# Mutating a minibinder against the replication protein A 14 kDa subunit

Target, the replication protein A 14 kDa subunit: MVDVMELPKSRINASMLSQFIDRPVCFVGRLEKIHPTGKMFILSDGEGKNGTVELMEPLDEEISGIVEVVGRVTAKATIMCSSYVQFREDNNPFDLGLYNEAVKIIHEFPQFFPFRVQNES

Starting binder: QPPNIIEYLLEKMTEFYGEEISLKDALRDILEYAQENAGEFFEEAYEELKDEIDIDVDEDDTLEELRKKMRGLLRLLRGILRKMKEKEEENQ

In silico complex, binder last:
């Protein structure tokens, strides 16, 4: 199985999860909840909709704020996480609404955002 | 080849929150990238929107003002993509 970190990833929001089953994605959201096992957490996107993130191993650090997740969408429309990054919001809170607007525009013009690996002319 | 201007914007949005660049620098970088890569479509889209958006970065801009300018920039980039799509369809 090819490492999802080496594949082109589609930036999506929660409303798109069911359309991206079994595909590599990048999902950015605000942390809402961490399951007590540490193997699942919930992010809300810029439209306030939740995406569920699953982990193979429990979280080994505290996380908060805005999290960027790279992973593959499962048959349950959750994201199996390959990696994540917490944003530093110090004096510049992340504008998740603006991010979501941009994500929607990407998907409005798919002809201008071909996936690198699969778009041979 | 069509320019990848929205992907560049998203990269800059995540870069300045995870990197050392400022929101002001991100705005300037995205605008410069669009000007260099969209050619006539930049001018055409900007002429339609110039009375409705403000994308000129001011050194004294507050965070709220910069967010508003970023939204204006996003509208401009969408306008550019629309014009590129229209041109592509004319050549079909």
């Amino acid at each position: 199985m090819v490492d999802v970190m080496e594949l082109p990833k589609s930036r999506i929001n929660a409303s798109m999860l069911s359309q991206f089953i079994d595909r590599p994605v990048c999902f950015v959201g605000r942390l809402e909840k961490i399951h007590p096992t540490g193997k699942m957490f919930i992010l809300s996107d810029g439209e306030g909709k939740n995406g569920t993130v699953e982990l193979m191993e429990p979280l080994d650090e505290e996380i908060s704020g805005i999290v960027e997740v790279v992973g593959r969408v499962t048959a349950k429309a959750t994201i199996m996480c390959s990696s994540y990054v917490q944003f530093r919001e110090d004096n510049n809170p992340f504008d998740l609404g603006l991010y979501n607007e941009a994500v929607k525009i990407i998907h409005e013009f798919p002809q201008f955002f071909p996936f690198r690996v699969q778009n041979e002319s | 080849q069509p320019p990848n201007i929205i992907e560049y914007l998203l990269e800059k949005m995540t870069e300045f929150y995870g990197e050392e660049i400022s929101l002001k620098d991100a705005l300037r970088d995205i605008l410069e990238y669009a000007q260099e890569n969209a050619g006539e479509f930049f001018e055409e889209a900007y002429e339609e929107l110039k009375d409705e958006i403000d994308i000129d970065v001011d050194e004294d801009d507050t965070l709220e003002e910069l967010r508003k300018k970023m939204r204006g920039l996003l509208r401009l980039l969408r306008g550019i993509l629309r014009k590129m799509k229209e041109k592509e369809e004319e050549n079909q």

All structures and outcomes here are computed predictions, and none has been tested by experiment.

## R to I at position 67, L to R at position 74

This pair is far inferior to the starting design by the score. Originally, binder R67 hydrogen-bonds to the backbone of target P93, and binder L74 nestles among target L98, E101, A102 and I105. The mutant cannot be placed reliably on the target. Burying a charge at position 74 is a plausible cause, though neither mutation is tested alone.

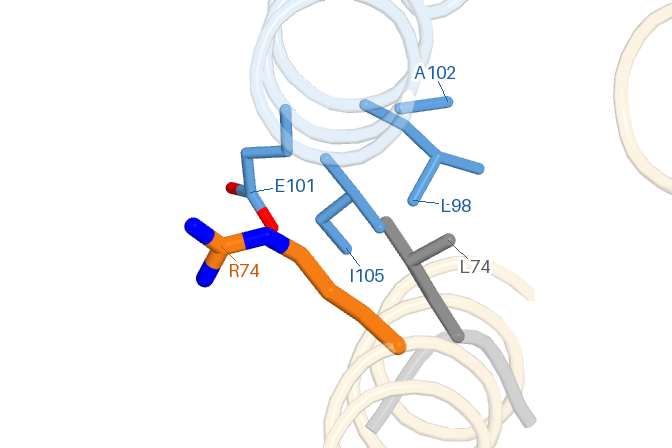
L to R at position 74, overlaid on the earlier pose, with the old side chain gray, the new one orange and target L98, E101, A102 and I105 blue. Only one of the repeated predictions is pictured each time, with dashes for its possible hydrogen bonds; the discussion ignores those that don't recur across predictions.

## Y to L at position 17

Leucine here leaves the score about level. Binder Y17, on helix 1, lies against target F87, N92, P93 and F94 and hydrogen-bonds to the target backbone, whereas L17 makes no lasting contact. The contacts do not explain why this loss is tolerated.

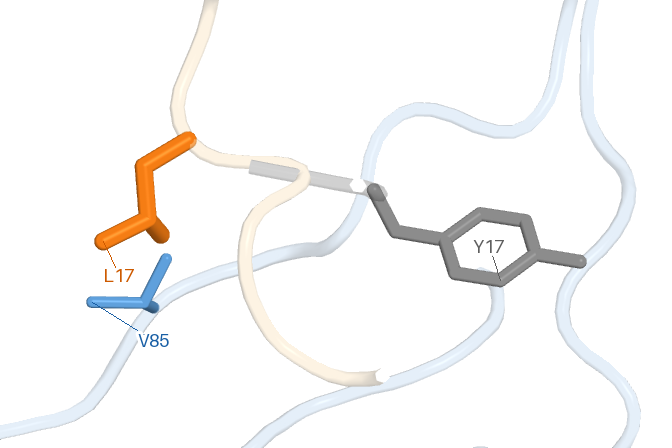
Y to L at position 17 near target V85, with the old binder overlaid on the new pose.

## M to L at position 13, Y to D at position 17

Together these mutations have a neutral predicted effect, so the starting design stays. Binder M13 touches target F94, L98 and Y99, of which leucine keeps only L98, and binder D17 has no stable partner. Binder R82 gains contact with target F109, perhaps offsetting some of the loss.

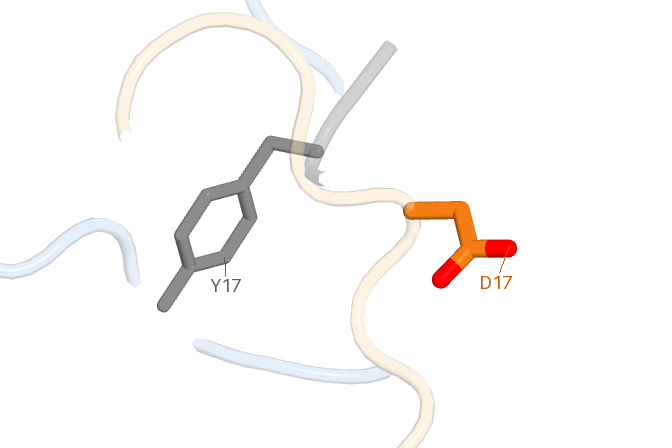
Y to D at position 17, with the old binder overlaid on the new pose and no target residue close enough to show.

## L to R at position 10

The predicted effect of this arginine is negative. Binder L10, on helix 1, sits against target R11, Y99, A102 and I106. Arginine forms a salt bridge with target E68, but gives up hydrophobic contacts and brings positive charge close to target R11, which probably outweighs the gain.

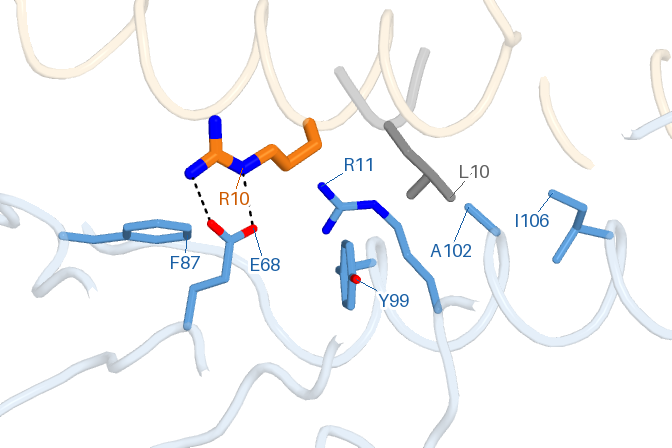
L to R at position 10, among target R11, E68, Y99, A102 and I106.

## G to K at position 18, E to G at position 20

With both mutations the design is superior by the score and becomes the best design so far. Binder G18 has no side chain to offer, whereas K18 reaches from helix 1 across target V85 and F87 to form a salt bridge with target E68. Lysine suits such a site because its charge tips a long nonpolar stem. Binder loop position 20 makes no lasting contact either way, so K18 is the likelier contributor, though it is not tested alone.

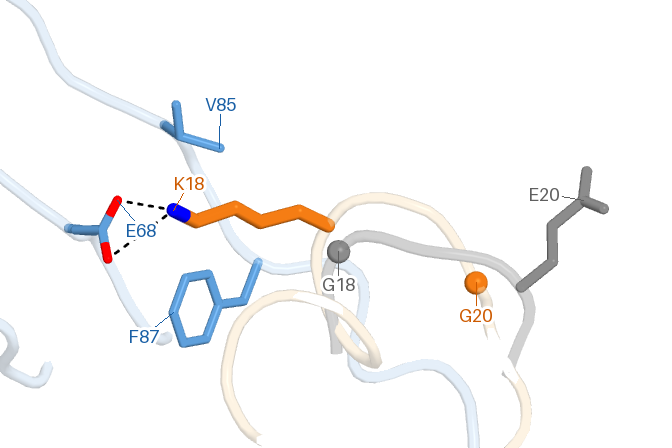
G to K at position 18 and E to G at position 20, with target E68, V85 and F87.

## Y to F at position 17

Phenylalanine is inferior by the score to the best design so far. Its ring keeps the same neighbours, and the backbone hydrogen bond to target R88 survives, but hydrogen bonds to target N92 and P93 disappear. The tyrosine hydroxyl seems to matter in this background, although the starting design tolerates losing the whole ring.

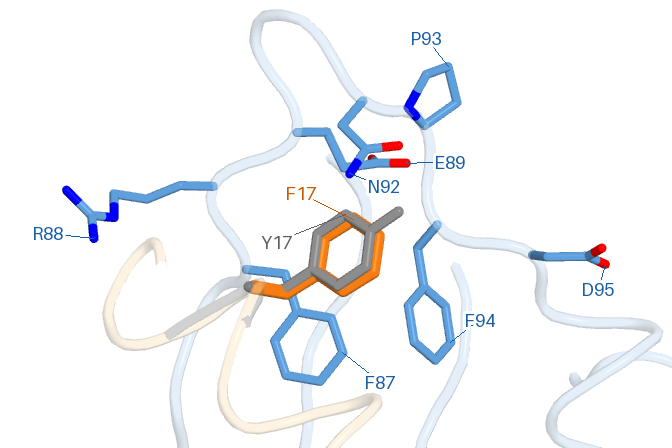
Y to F at position 17, beside target F87, R88, N92, P93 and F94.

## N to W at position 4, L to Q at position 63

These mutations have a strongly negative predicted effect. Binder loop residue 4 moves from target F113 to F115, while binder residue 63, on helix 4, still touches target N92. The bulky tryptophan may fit poorly, but these modest contact changes do not explain so large a drop.

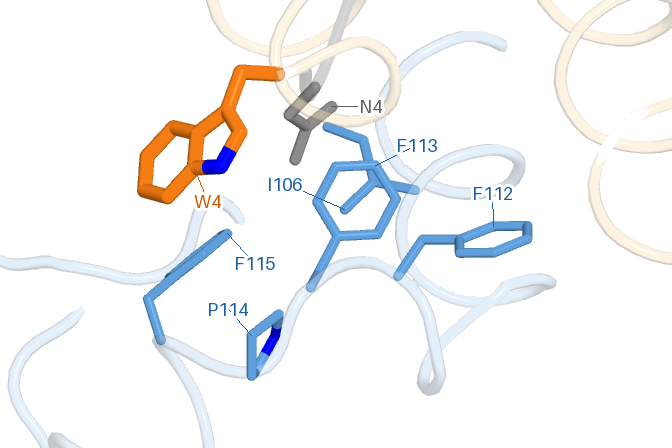
N to W at position 4, near target F112, F113 and F115.

## L to I at position 10, L to H at position 74, R to W at position 82

By the score, this triple mutant is far inferior. Binder I10 keeps the leucine's contacts and adds target V103, while binder W82 loses a marginal contact with target F109. Binder H74 retains target L98 and E101 but lets go of A102 and I105. A polar ring may suit that hydrophobic patch badly, though the blame cannot be apportioned.

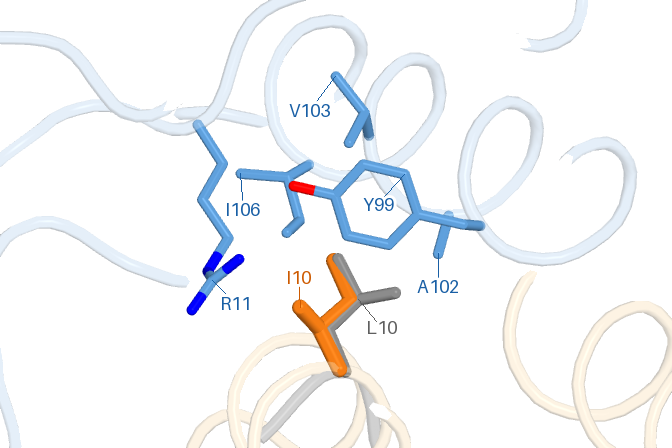
L to I at position 10, among target R11, Y99, A102 and V103.

## L to K at position 10

Lysine alone has a large negative predicted effect. It trades target Y99 for V103 and stays against target R11, while binder N4, I6 and M13 lose contacts. As with arginine, a positive charge seems ill suited to a largely hydrophobic site bordered by another positive charge.

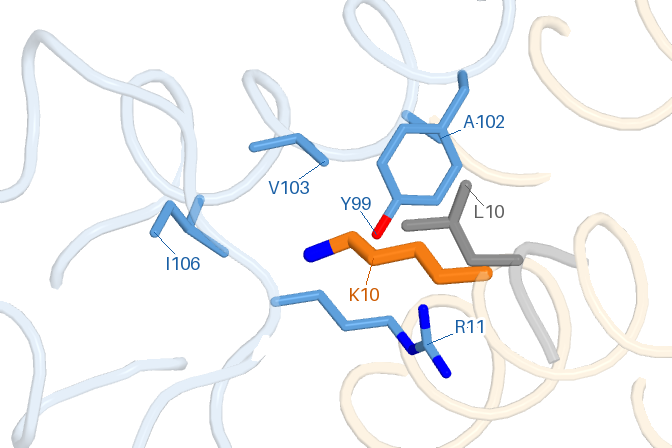
L to K at position 10, with target R11, Y99, A102 and V103.

## M to V at position 84

The valine design is far inferior by the score. Binder M84, on helix 4, reaches target F112; the shorter valine does not, and binder K85 loses that ring too. Lost packing may contribute, as may the reluctance of beta-branched residues to form helices.

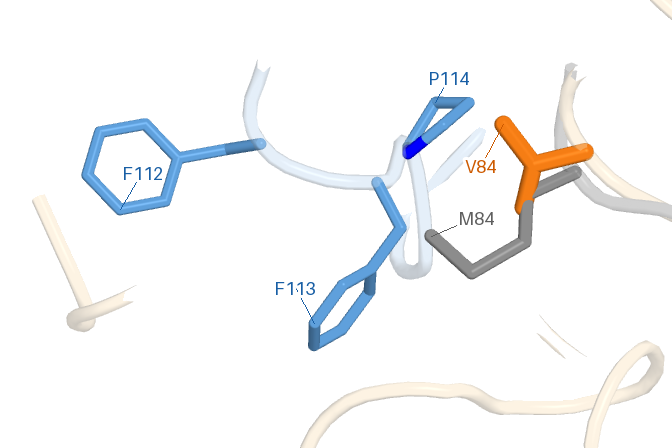
M to V at position 84, near target F112, F113 and P114.

## L to M at position 81, M to K at position 84, K to S at position 85

The combined predicted effect is negative. Binder M81 and S85 still meet target F109 and F112, binder K84 still touches target F112, and the serine adds a hydrogen bond to target Q111. The contacts offer no clear explanation, although lysine is a less hydrophobic cover for an aromatic ring than methionine.

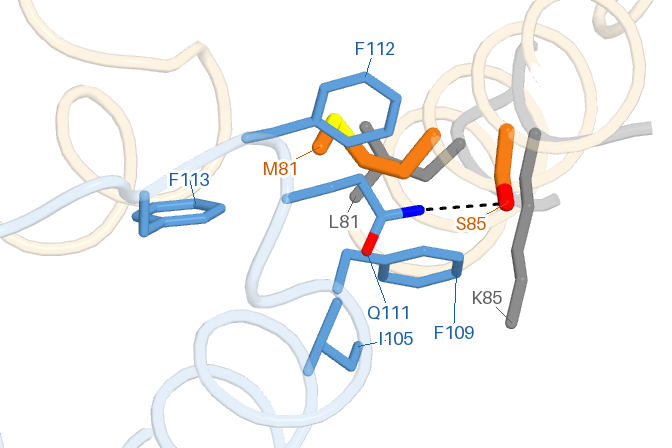
K to S at position 85 and L to M at position 81, with target F109, Q111 and F112.

## Y to Q at position 17, E to D at position 59

This pair proves inferior by the score. Binder Q17 keeps target F87 and F94 and hydrogen-bonds to the backbone of target R88 and N92, but loses target E89 and P93. Binder loop residue 59 has no regular partner before or after, so the reduced coverage at position 17 is the likelier cause.

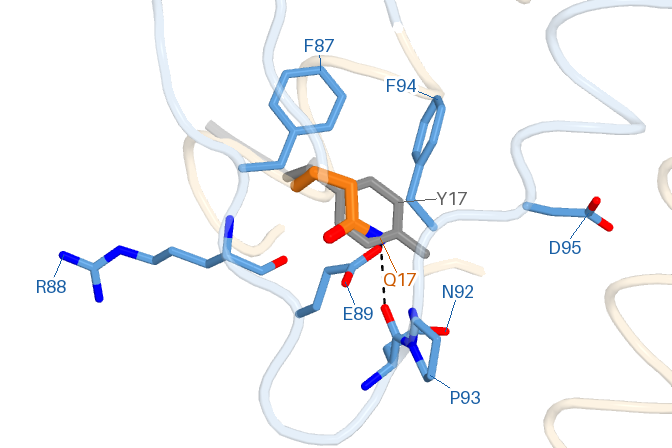
Y to Q at position 17, beside target F87, E89, N92, P93 and F94.

## P to I at position 2, K to E at position 18, R to K at position 71

Here the predicted effect is strongly negative. Binder residue 2 leaves target F112, and binder E18 faces target E68 with a like charge. Binder K71 stays on target L98 but lacks the arginine's salt bridges to target D95 and E101. Poorer charge matching is a reasonable inference, with no single mutation isolated.

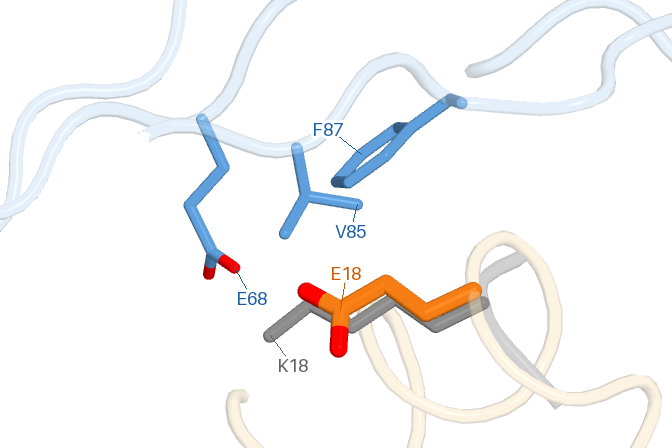
K to E at position 18, with target E68, V85 and F87.

## T to W at position 14

Tryptophan scores about the same as the best design so far and is not kept. Binder T14 touches target F87 and Y99, whereas W14 reaches target V28, E68 and F94. Meanwhile binder Y17 loses its backbone hydrogen bond to target R88, so gains and losses may cancel.

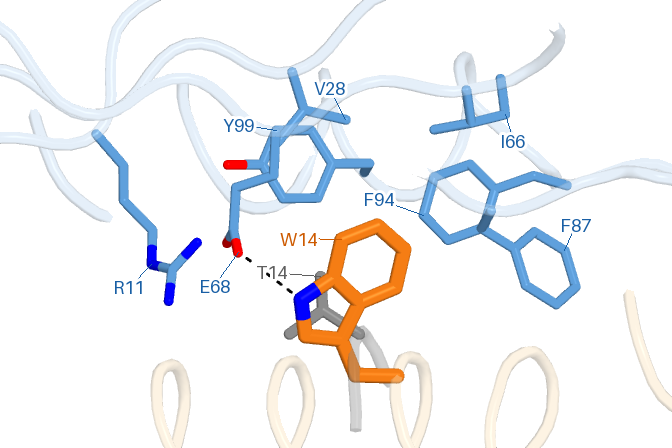
T to W at position 14, among target V28, E68, F87, F94 and Y99.

## L to F at position 9

Phenylalanine has a positive predicted effect and is carried forward. Binder L9, on helix 1, only grazes target A102, while F9 rests against target L98 and A102. The larger ring probably covers this hydrophobic helix face better, even though binder M70 loses contact with target L98.

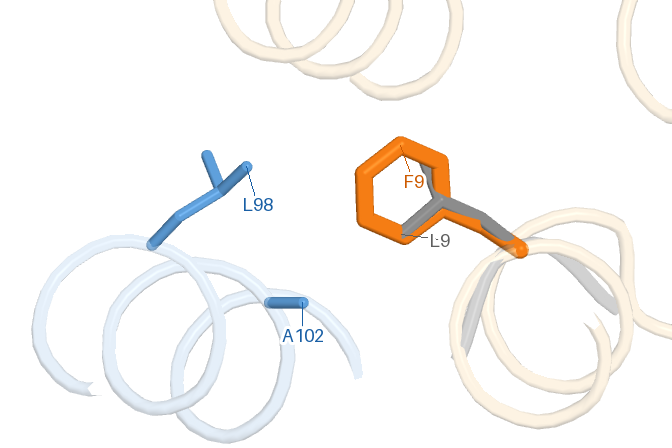
L to F at position 9, with target L98 and A102.

## M to Y at position 13, D to E at position 29, E to A at position 88

This design is superior by the score, and all three mutations are kept. Binder Y13 gives up target Y99, retains F94 and L98, and hydrogen-bonds to the backbone of target D95. Binder residue 29, on helix 2, has no lasting contact, and binder A88 sheds faint contacts with target Q111 and F112. Tyrosine's blend of packing and hydrogen bonding may explain the gain, but the other mutations could contribute.

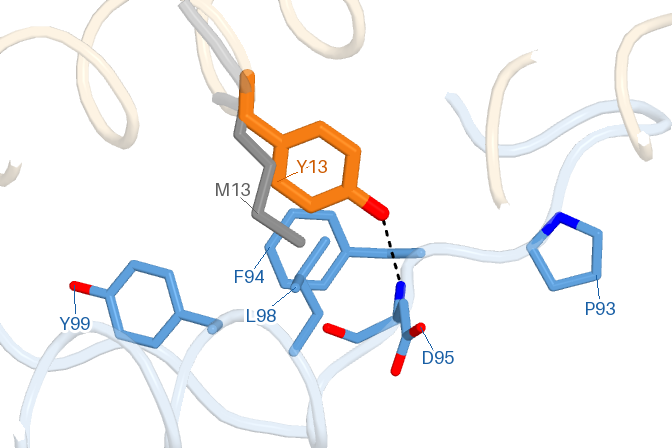
M to Y at position 13, beside target F94, D95, L98 and Y99.

## F to M at position 9, L to W at position 81, M to L at position 84

The score is essentially unchanged, and these mutations are dropped. The binder shifts on the target, and its M9 keeps target L98 but loses A102. Binder W81 retains target F109 and exchanges F112 for I105 and F113, while binder L84 only brushes target F113. The tryptophan's broad ring may compensate for the losses.

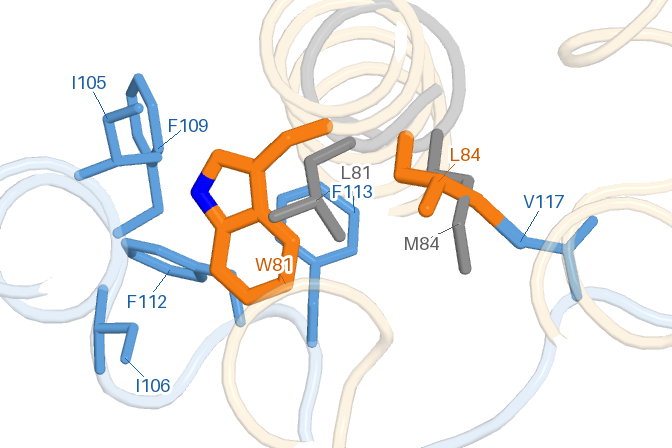
L to W at position 81 and M to L at position 84, with target I105, F109, F112 and F113.

## E to Q at position 19

Glutamine has a neutral predicted effect and is not adopted. Binder E19, in a loop, forms a salt bridge with target R88 but lies near the negative target D90. Glutamine still touches target R88, and removing an attraction together with a repulsion plausibly evens out.

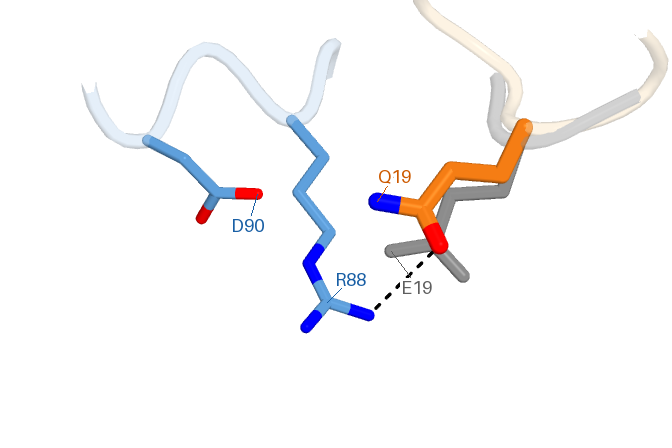
E to Q at position 19, with target R88 and D90.

## What the predictions favor

The best design overall carries L to F at position 9, M to Y at position 13, G to K at position 18, E to G at position 20, D to E at position 29 and E to A at position 88. It is far superior to the start by the score, and its interface is predicted with confidence.

Final binder: QPPNIIEYFLEKYTEFYKEGISLKDALREILEYAQENAGEFFEEAYEELKDEIDIDVDEDDTLEELRKKMRGLLRLLRGILRKMKEKAEENQ

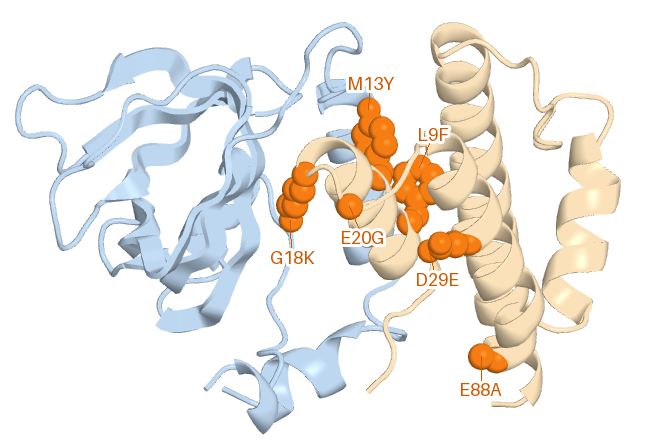
The final complex, with the target pale blue, the binder pale orange and side chains that differ from the start as orange spheres.

On binder helix 1, the predictions favor aromatic residues at positions 9 and 13 against target L98, leucine at 10, and lysine at 18 opposite target E68. Once binder K18 and G20 are present, they also prefer tyrosine at 17 for packing and hydrogen bonding around target N92 and P93.

On binder helix 4, the evidence comes mostly from combined mutations. It favors arginine at 71 for target D95 and E101, leucine at 74 for target A102 and I105, and hydrophobic side chains at 81 and 84 long enough to reach the target's patch around F109 and F112.

The predictions disfavor positive charge at binder position 10 and valine at 84. Less certainly, they also argue against negative charge at 18 and polar or charged residues at 74.